The target was a NERD domain-containing protein from Streptomycetaceae, possibly a single domain of it: MGESATLERLQTSGYTNITREVRFKNSQGDVFRADFVAQDPSGNWVAVEVKTGRGASLTDNQRLGYAELGHGGAILNTSRLPGLKKGSNVTMKVEVDLWHCPDCGP

The starting binder was a nanobody, numbered here sequentially rather than by an antibody scheme: QVQLQESGGGLVQAGGSLRLSCAASGSVSNINSVGWYRQAPGKQRELVAVIASEITYDADSVKGRFTISRDNAKNTVYLQMDSLRPEDTAVYYCNANVFFGGPQSYWGQGTQVTVSS

The predicted pose of the binder on its target:
């Protein structure tokens, strides 16, 4: 639902190498997952978290992971991203897509 | 090129509050994330809080007491520090990451926070 809307936005906004469910490790060694990773039209890697409804919660692992991914870097836990190596420390832009869902709960 | 200027530090009694500011200038439109770090004498610099997009993280030692926030119109990131303890005494630094030919990191000069008992 929200993931489909984000995919459409990325495709129509000129993002490339759009990859779903990309895993990373945070500094505590815990795995966290971005809903999408893609390259923006300037070629910068961007990790996207998809949320539906207000105040969609992130776990502490996710908050630490995204903070480090956007700031200081996180360990890439996949080989699916062109030009990036699994196990490397990567820093990416972080985006959050919040999609309205009138029929969803609070 | 990004320049960061911290302000708002000082001497405060335990239980008090301070608000630190990190004002950014230069090529500020490309700032991806901002973090606050602190370093007490004889200790390693430690992460205190980060804001990236709408996602915030607070270290366990300050969770519930410190709040990071951002005012995009002023290109300024704040650290609201409440219920201060002597253990929070440190030099506080802000750090910003931008994408400009790859990730680039910029540090402020730091601002001293001293919490007396």
């Amino acid at each position: 639902m929200g993931e489909s809307a984000t995919l459409e936005r990325l495709q129509t906004s000129g993002y490339t190498n759009i990859t779903r469910e990309v895993r990373f490790k945070n500094s505590q060694g815990d795995v966290f997952r971005a809903d999408f990773v893609a390259q923006d039209p300037s070629g910068n890697w961007v990790a996207v978290e998809v949320k539906t409804g207000r105040g969609a919660s992130l776990t502490d692992n996710q908050r630490l992971g995204y903070a480090e991914l956007g700031h200081g870097g996180a360990i890439l836990n996949t080989s699916r991203l062109p030009g990036l190596k699994k196990g490397s420390n990567v820093t990416m832009k972080v985006e959050v897509d919040l999609w309205h869902c009138p029929d969803c709960g609070p | 090129q990004v320049q960061l200027q911290e302000s708002g530090g000082g001497l405060v009694q335990a239980g008090g509050s301070l608000r630190l500011s990190c004002a950014a200038s230069g090529s500020v439109s490309n700032i991806n994330s901002v973090g606050w770090y602190r370093q007490a004498p004889g200790k390693q610099r430690e992460l205190v809080a980060v804001i990236a997009s709408e996602i915030t993280y607070d270290a366990d030692s300050v969770k519930g007491r410190f709040t990071i926030s951002r005012d995009n119109a002023k290109n300024t990131v704040y650290l609201q520090m409440d219920s201060l303890r002597p253990e929070d005494t440190a030099v506080y630094y802000c750090n910003a990451n931008v994408f400009f030919g790859g990730p680039q990191s910029y540090w402020g000069q730091g601002t001293q926070v001293t919490v007396s008992s």

The site combined a helical stretch of the target, from Arg63 to His71, with the segment from Thr91 to Val96, mostly strand. The binder's CDR2 loop spanned both, CDR1 and CDR3 met the strand, and several binder side chains surrounded target His71. All structures and outcomes described here were computed, not measured.

## Variant 1: position 32

The first change put glutamate in place of binder Asn32, which lay against target Lys93 and hydrogen-bonded to the Val94 backbone. The mutant was predicted to bind far less avidly than the starting design and was dropped. Glutamate kept both contacts, although binder Ser53 lost touch with target Val94. The contacts hardly explained so large a loss; a negative charge near backbone carbonyls may have been responsible.

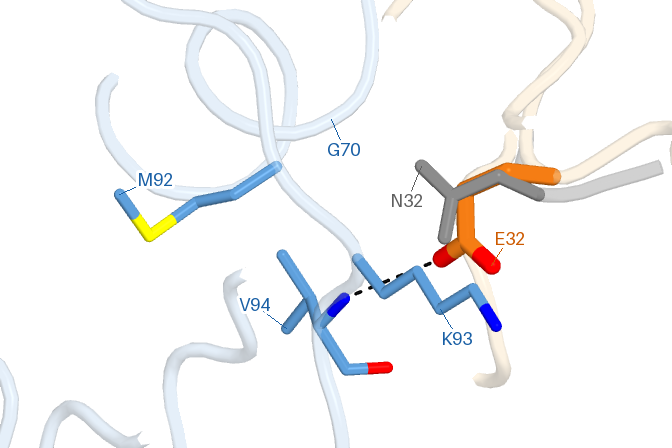
Glutamate (orange) in place of binder Asn32 (gray), with target residues in blue, including Lys93 and Val94. Here and below, any dashes link polar atoms that lie close in one sampled model; the discussion ignores those that don't recur across predictions.

## Variant 2: position 54

Leucine went in place of binder Glu54, which only grazed target Val96. With it, the binder roughly matched the starting design in the prediction, and the change was not kept. Leucine settled against Val96, and the backbones of binder Gly35 and Gly102 hydrogen-bonded to target His71 and Asn44, respectively. These extra contacts brought no evident benefit.

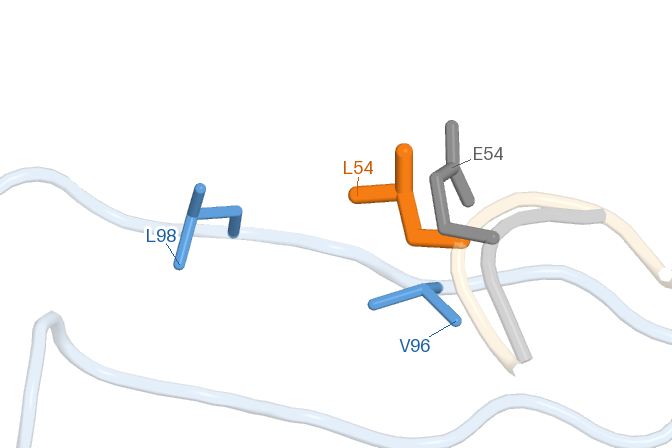
Leucine in place of binder Glu54, near target Val96 and Leu98.

## Variant 3: position 32

Phenylalanine was tried in place of binder Asn32, the partner of target Lys93 and Val94. Modelled binding dropped sharply below that of the starting design. No reliable pose emerged, perhaps because a bulky ring without hydrogen-bonding groups could not fit against the target backbone.

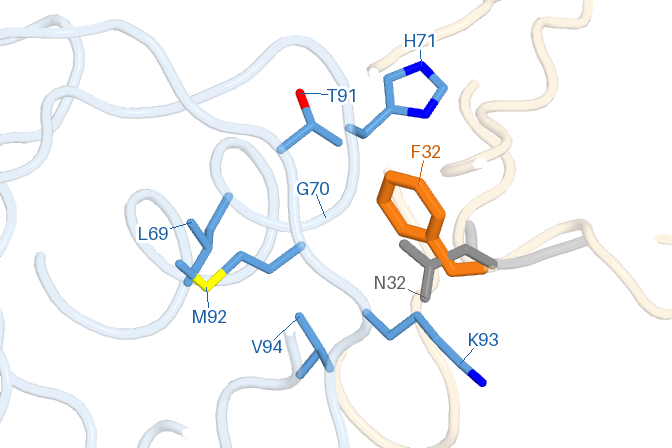
Phenylalanine in place of binder Asn32, laid onto the earlier design's pose near target Gly70, Met92, Lys93 and Val94.

## Variant 4: position 57

This variant had leucine in place of binder Tyr57, whose ring rested on target Arg63, Leu64 and Ala67. Binding was expected to fall steeply relative to the start, and the complex could not be modelled with confidence. The shorter, branched side chain may have lacked the reach to cover this face of the helix.

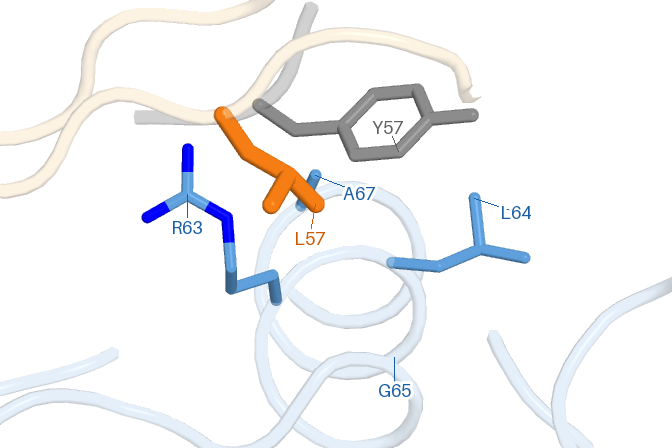
Leucine in place of binder Tyr57, with target Arg63, Leu64 and Ala67.

## Variant 5: position 99

Binder Phe99 lay across target Thr91, Met92 and Lys93. Once lysine was introduced in its place, the predicted interaction weakened greatly, and the starting design remained the best so far. The binder's placement became uncertain. Loss of the ring and a positive charge near target Lys93 could both have contributed.

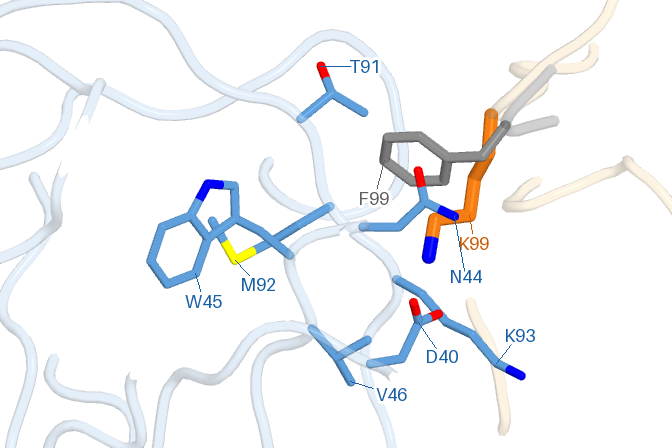
Lysine in place of binder Phe99, with target Thr91, Met92 and Lys93.

## Variant 6: position 50

Tyrosine was put in place of binder Val50, which touched target Ala67 and His71. The mutant was predicted to bind less avidly than the starting design. Tyrosine retained both neighbours, leaned on target Tyr66 and hydrogen-bonded to its backbone, while binder Ser53 shifted from target Val94 to Val96. That shift suggested that the ring had nudged CDR2 out of position.

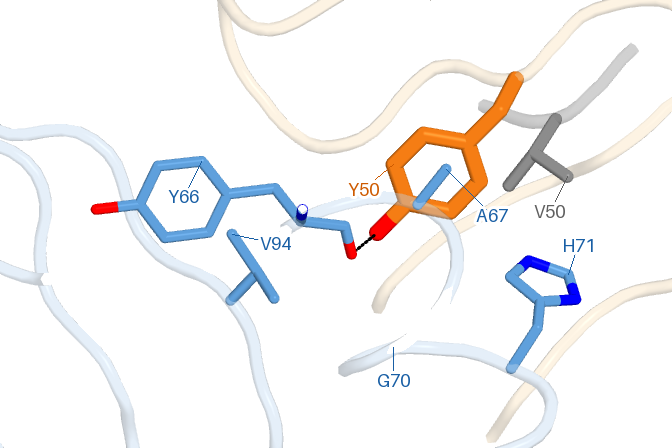
Tyrosine in place of binder Val50, near target Tyr66, Ala67 and His71.

## Variant 7: position 52

Valine went in place of binder Ala52, which sat against target Val94. With this change, the binder outperformed the starting design in the prediction and became the best design so far. Valine touched the same residue, and its added methyl groups probably filled the hydrophobic contact more completely. It was carried forward.

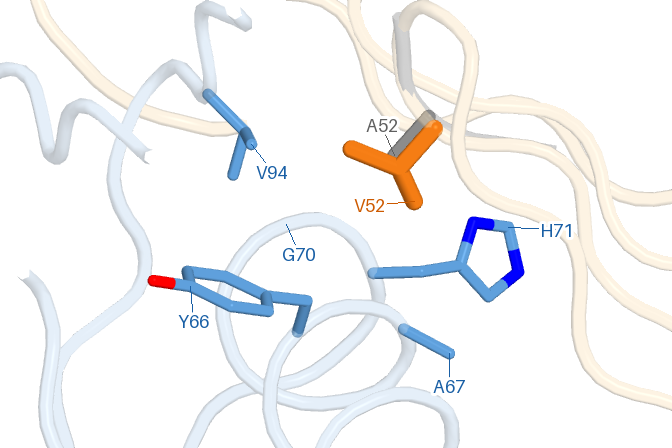
Valine in place of binder Ala52, near target Tyr66 and Val94.

## Variant 8: position 50

Phenylalanine was tried in place of binder Val50, beside target Ala67 and His71. Modelled binding dropped below that of the new Val52 design. The ring kept both contacts and others appeared elsewhere, but binder Asn32 lost the hydrogen bonds it made in that design to the backbone of target Gly70 and Met92. As with tyrosine, an aromatic ring seemed too large here.

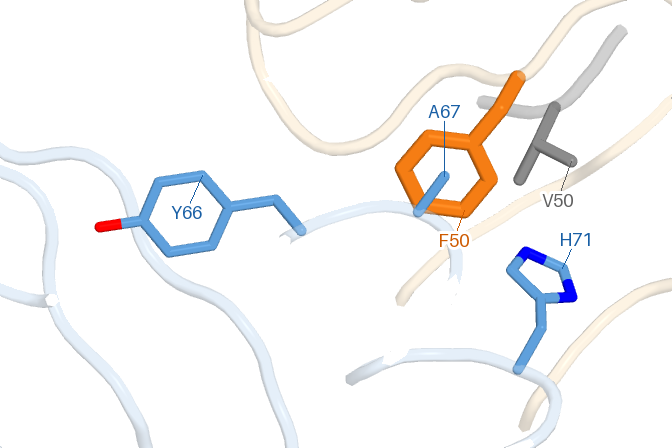
Phenylalanine in place of binder Val50, near target Tyr66, Ala67 and His71.

## Variant 9: position 99

This variant had threonine in place of binder Phe99, which covered target Thr91, Met92 and Lys93. Binding was expected to fall relative to the best design so far. Threonine kept only a glancing contact with Thr91. Together with the lysine result, this suggested that the patch needed a broad, nonpolar partner.

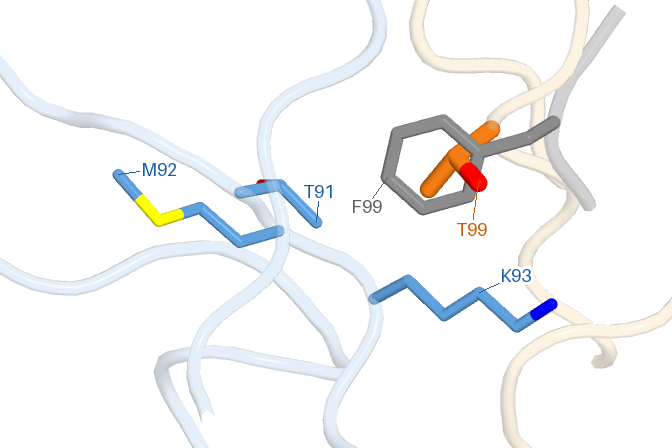
Threonine in place of binder Phe99, with target Thr91, Met92 and Lys93.

## Variant 10: position 34

Binder Val34 made only marginal contact with target His71. Once isoleucine was introduced in its place, the predicted interaction persisted much as in the best design so far, and valine stayed. Isoleucine scarcely reached His71 either, so its extra carbon apparently added nothing to the interface.

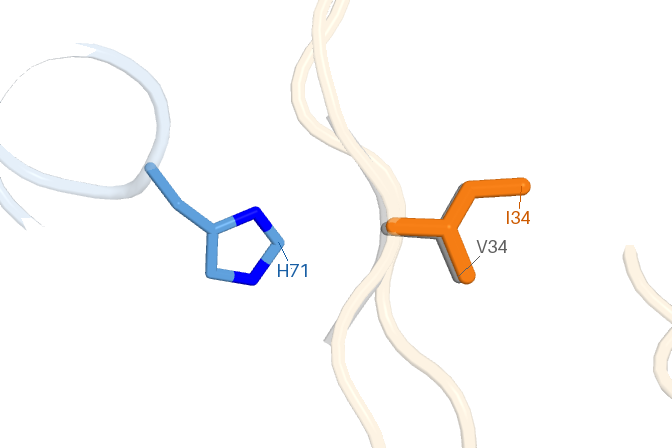
Isoleucine in place of binder Val34, with target His71.

## Variant 11: position 95

Serine went in place of binder Asn95, which lay against target His71 and hydrogen-bonded to it. The mutant was predicted to bind about as well as the best design so far and was not adopted. Serine all but lost the histidine, while binder Asn97 gained a hydrogen bond to the target Gly70 backbone. Either the old bond mattered little or the new one compensated.

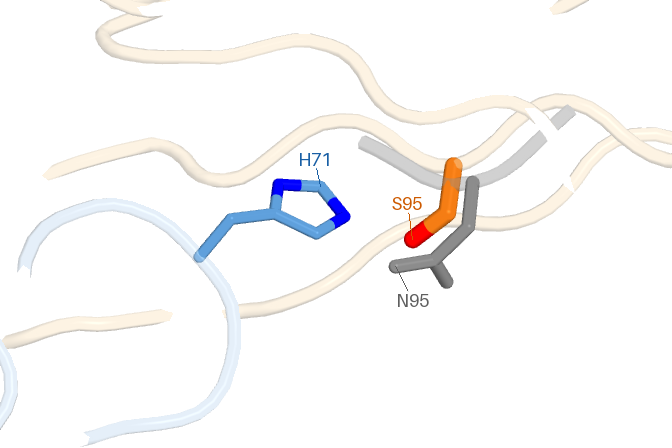
Serine in place of binder Asn95, with target His71.

## Variant 12: position 96

Threonine was put in place of binder Ala96, which only brushed target His71. In the prediction, this binder matched the best design so far without displacing it. Threonine remained peripheral, yet binder Asn32 lost its bonds to target Gly70 and Met92, and binder Asn97 came off His71. The contacts did not explain why these losses were tolerated.

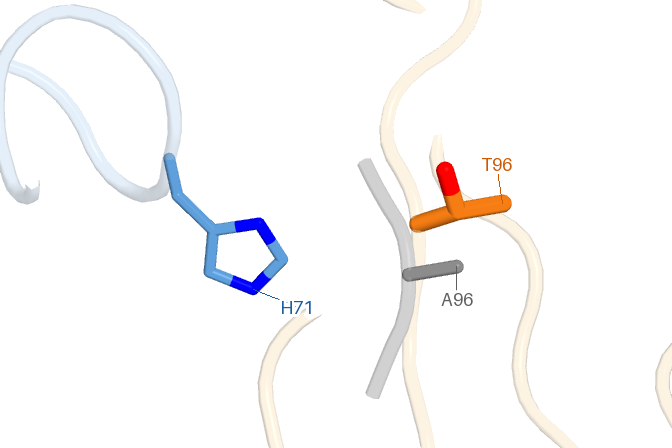
Threonine in place of binder Ala96, with target His71.

## Variant 13: position 32

Methionine was tried in place of binder Asn32, which hydrogen-bonded to the backbone of target Gly70 and Met92. Modelled binding dropped below that of the best design so far. Methionine touched Met92 but made neither bond, and binder Phe99 left its patch for target Asn44. All three replacements at this position pointed to a preference for a small, neutral, polar side chain.

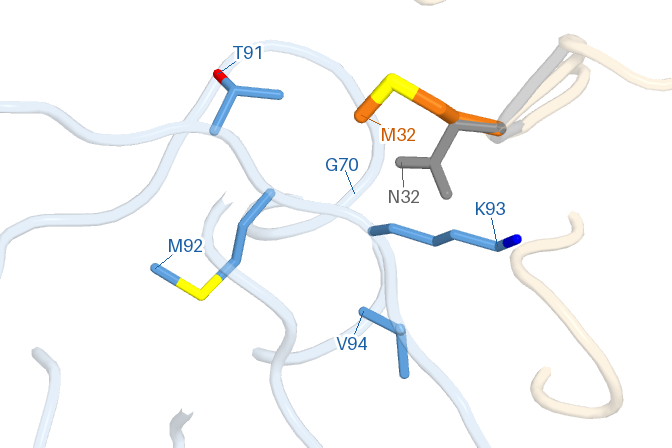
Methionine in place of binder Asn32, near target Gly70, Met92 and Lys93.

## Variant 14: position 33

This variant had threonine in place of binder Ser33, which hydrogen-bonded to target His71 and the Gly70 backbone. Binding was expected to fall relative to the best design so far. Threonine touched both residues but bonded to neither, and binder Asn32 also lost its bonds. The added methyl group probably crowded a tight polar site, a cost that new bonds from binder Asn97 to the target backbone did not offset.

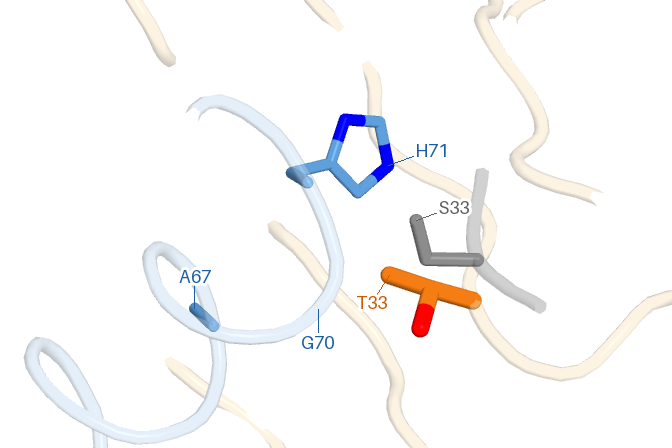
Threonine in place of binder Ser33, near target Gly70 and His71.

## Variant 15: position 55

Binder Ile55 nestled among target Leu58, Arg63, Tyr66 and Val96. Once alanine was introduced in its place, the predicted interaction became far weaker than in the best design so far. No dependable pose was found. A lone methyl group presumably left this largely hydrophobic pocket unfilled.

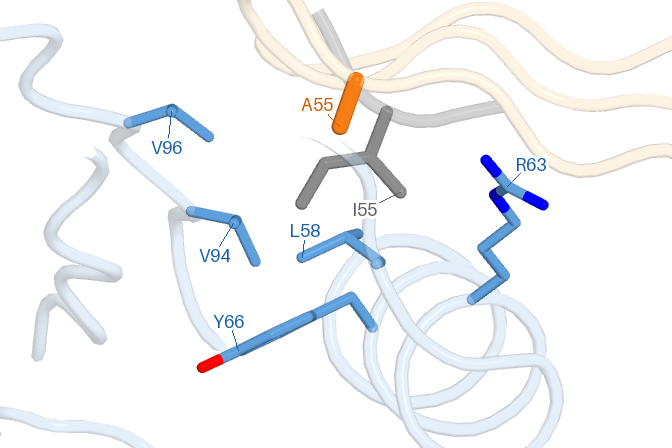
Alanine in place of binder Ile55, with target Leu58, Arg63, Tyr66 and Val96.

## Variant 16: position 55

Valine then went in place of binder Ile55, in the same pocket. The mutant was predicted to bind less avidly than the best design so far. Valine still met target Leu58, Arg63 and Tyr66 but fell short of Val96. The decline from isoleucine through valine to alanine suggested that the pocket rewarded complete filling.

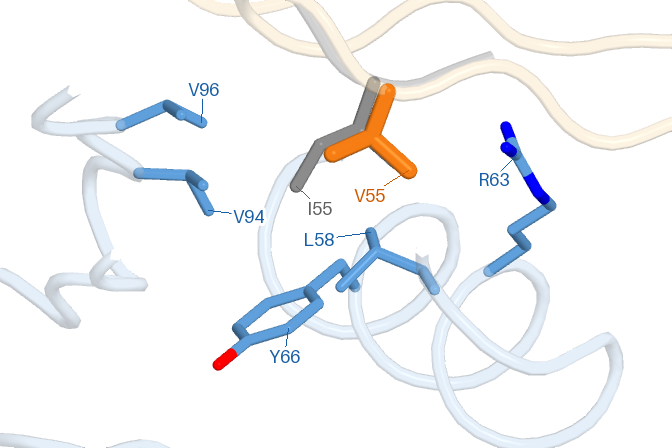
Valine in place of binder Ile55, with target Leu58, Arg63, Tyr66 and Val96.

## Variant 17: position 57

Lysine was put in place of binder Tyr57, which covered target Arg63, Leu64 and Ala67. This binder roughly matched the best design so far in the prediction and was not kept. Lysine lay along Arg63 and Leu64 but missed Ala67, and binder Asn97 exchanged its packing against target His71 for a hydrogen bond. The long chain may have supplied reach that leucine lacked, although leucine had been tested without Val52.

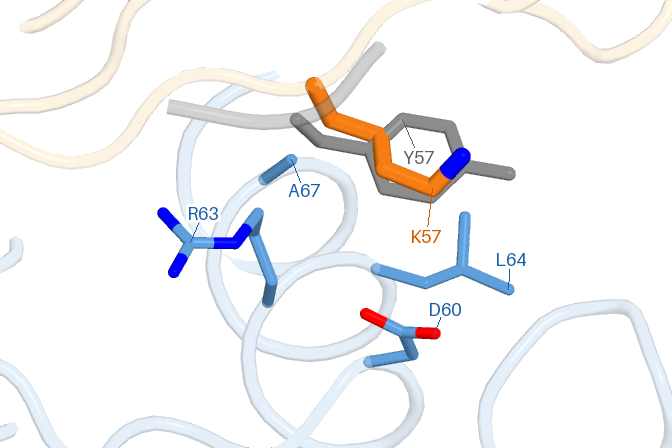
Lysine in place of binder Tyr57, with target Asp60, Arg63, Leu64 and Ala67.

## Variant 18: position 57

Tryptophan was tried in place of binder Tyr57, on the same helical face. Modelled binding rose above that of the best design so far, and the change was carried forward with Val52. Like tyrosine, tryptophan rested on target Arg63, Leu64 and Ala67, and its larger ring system probably covered them more fully.

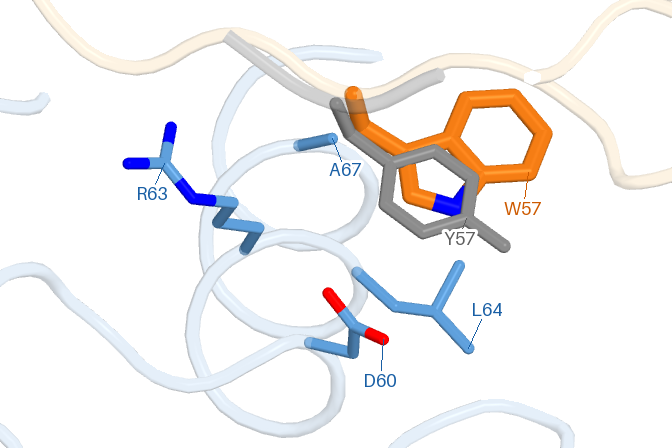
Tryptophan in place of binder Tyr57, with target Asp60, Arg63, Leu64 and Ala67.

## Variant 19: position 97

This variant had valine in place of binder Asn97, which lay against target His71 without hydrogen-bonding to it. Binding was expected to rise beyond that of the design with Val52 and Trp57, and the change was kept. Valine made the same contact, plausibly without the cost of burying an amide that had no bonding partner on the target.

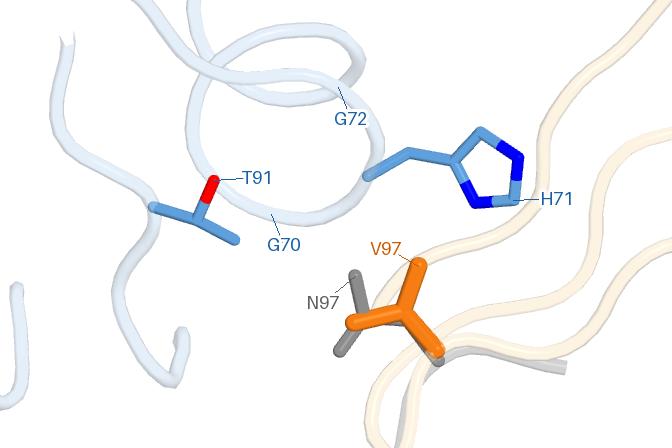
Valine in place of binder Asn97, near target Gly70 and His71.

## The resulting design

The best design overall had valine in place of Ala52, tryptophan in place of Tyr57 and valine in place of Asn97, and was predicted to bind far better than the start: QVQLQESGGGLVQAGGSLRLSCAASGSVSNINSVGWYRQAPGKQRELVAVIVSEITWDADSVKGRFTISRDNAKNTVYLQMDSLRPEDTAVYYCNAVVFFGGPQSYWGQGTQVTVSS

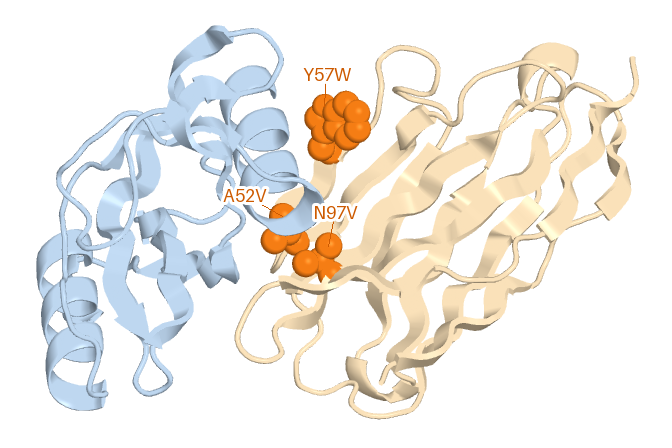
The final complex, with the target in pale blue, the binder in pale orange and the side chains changed from the start as orange spheres.

The predictions favored a better nonpolar fit at existing contacts. On the binder, this meant isoleucine at 55 to fill the pocket around target Leu58 and Tyr66, valine at 52 against target Val94, and valine at 97 against target His71. Broad rings did best at two positions: tryptophan at 57 along the target helix, and phenylalanine at 99 across target Thr91 to Lys93.

Near the target backbone at Gly70, Met92 and Val94, the predictions favored small, neutral hydrogen-bonding side chains, namely binder Asn32 and Ser33. Binder Tyr37 also bonded to target His71 but was never varied. Binder positions 34, 54, 95 and 96 each tolerated the one change tried, without gain.

The binder changes to avoid, by these predictions, were larger or negatively charged residues at 32, branching at 33, aromatic rings at 50, shorter side chains at 55, leucine at 57 and polar replacements at 99. At this site, a side chain suited in size and polarity appeared to matter more than additional contacts.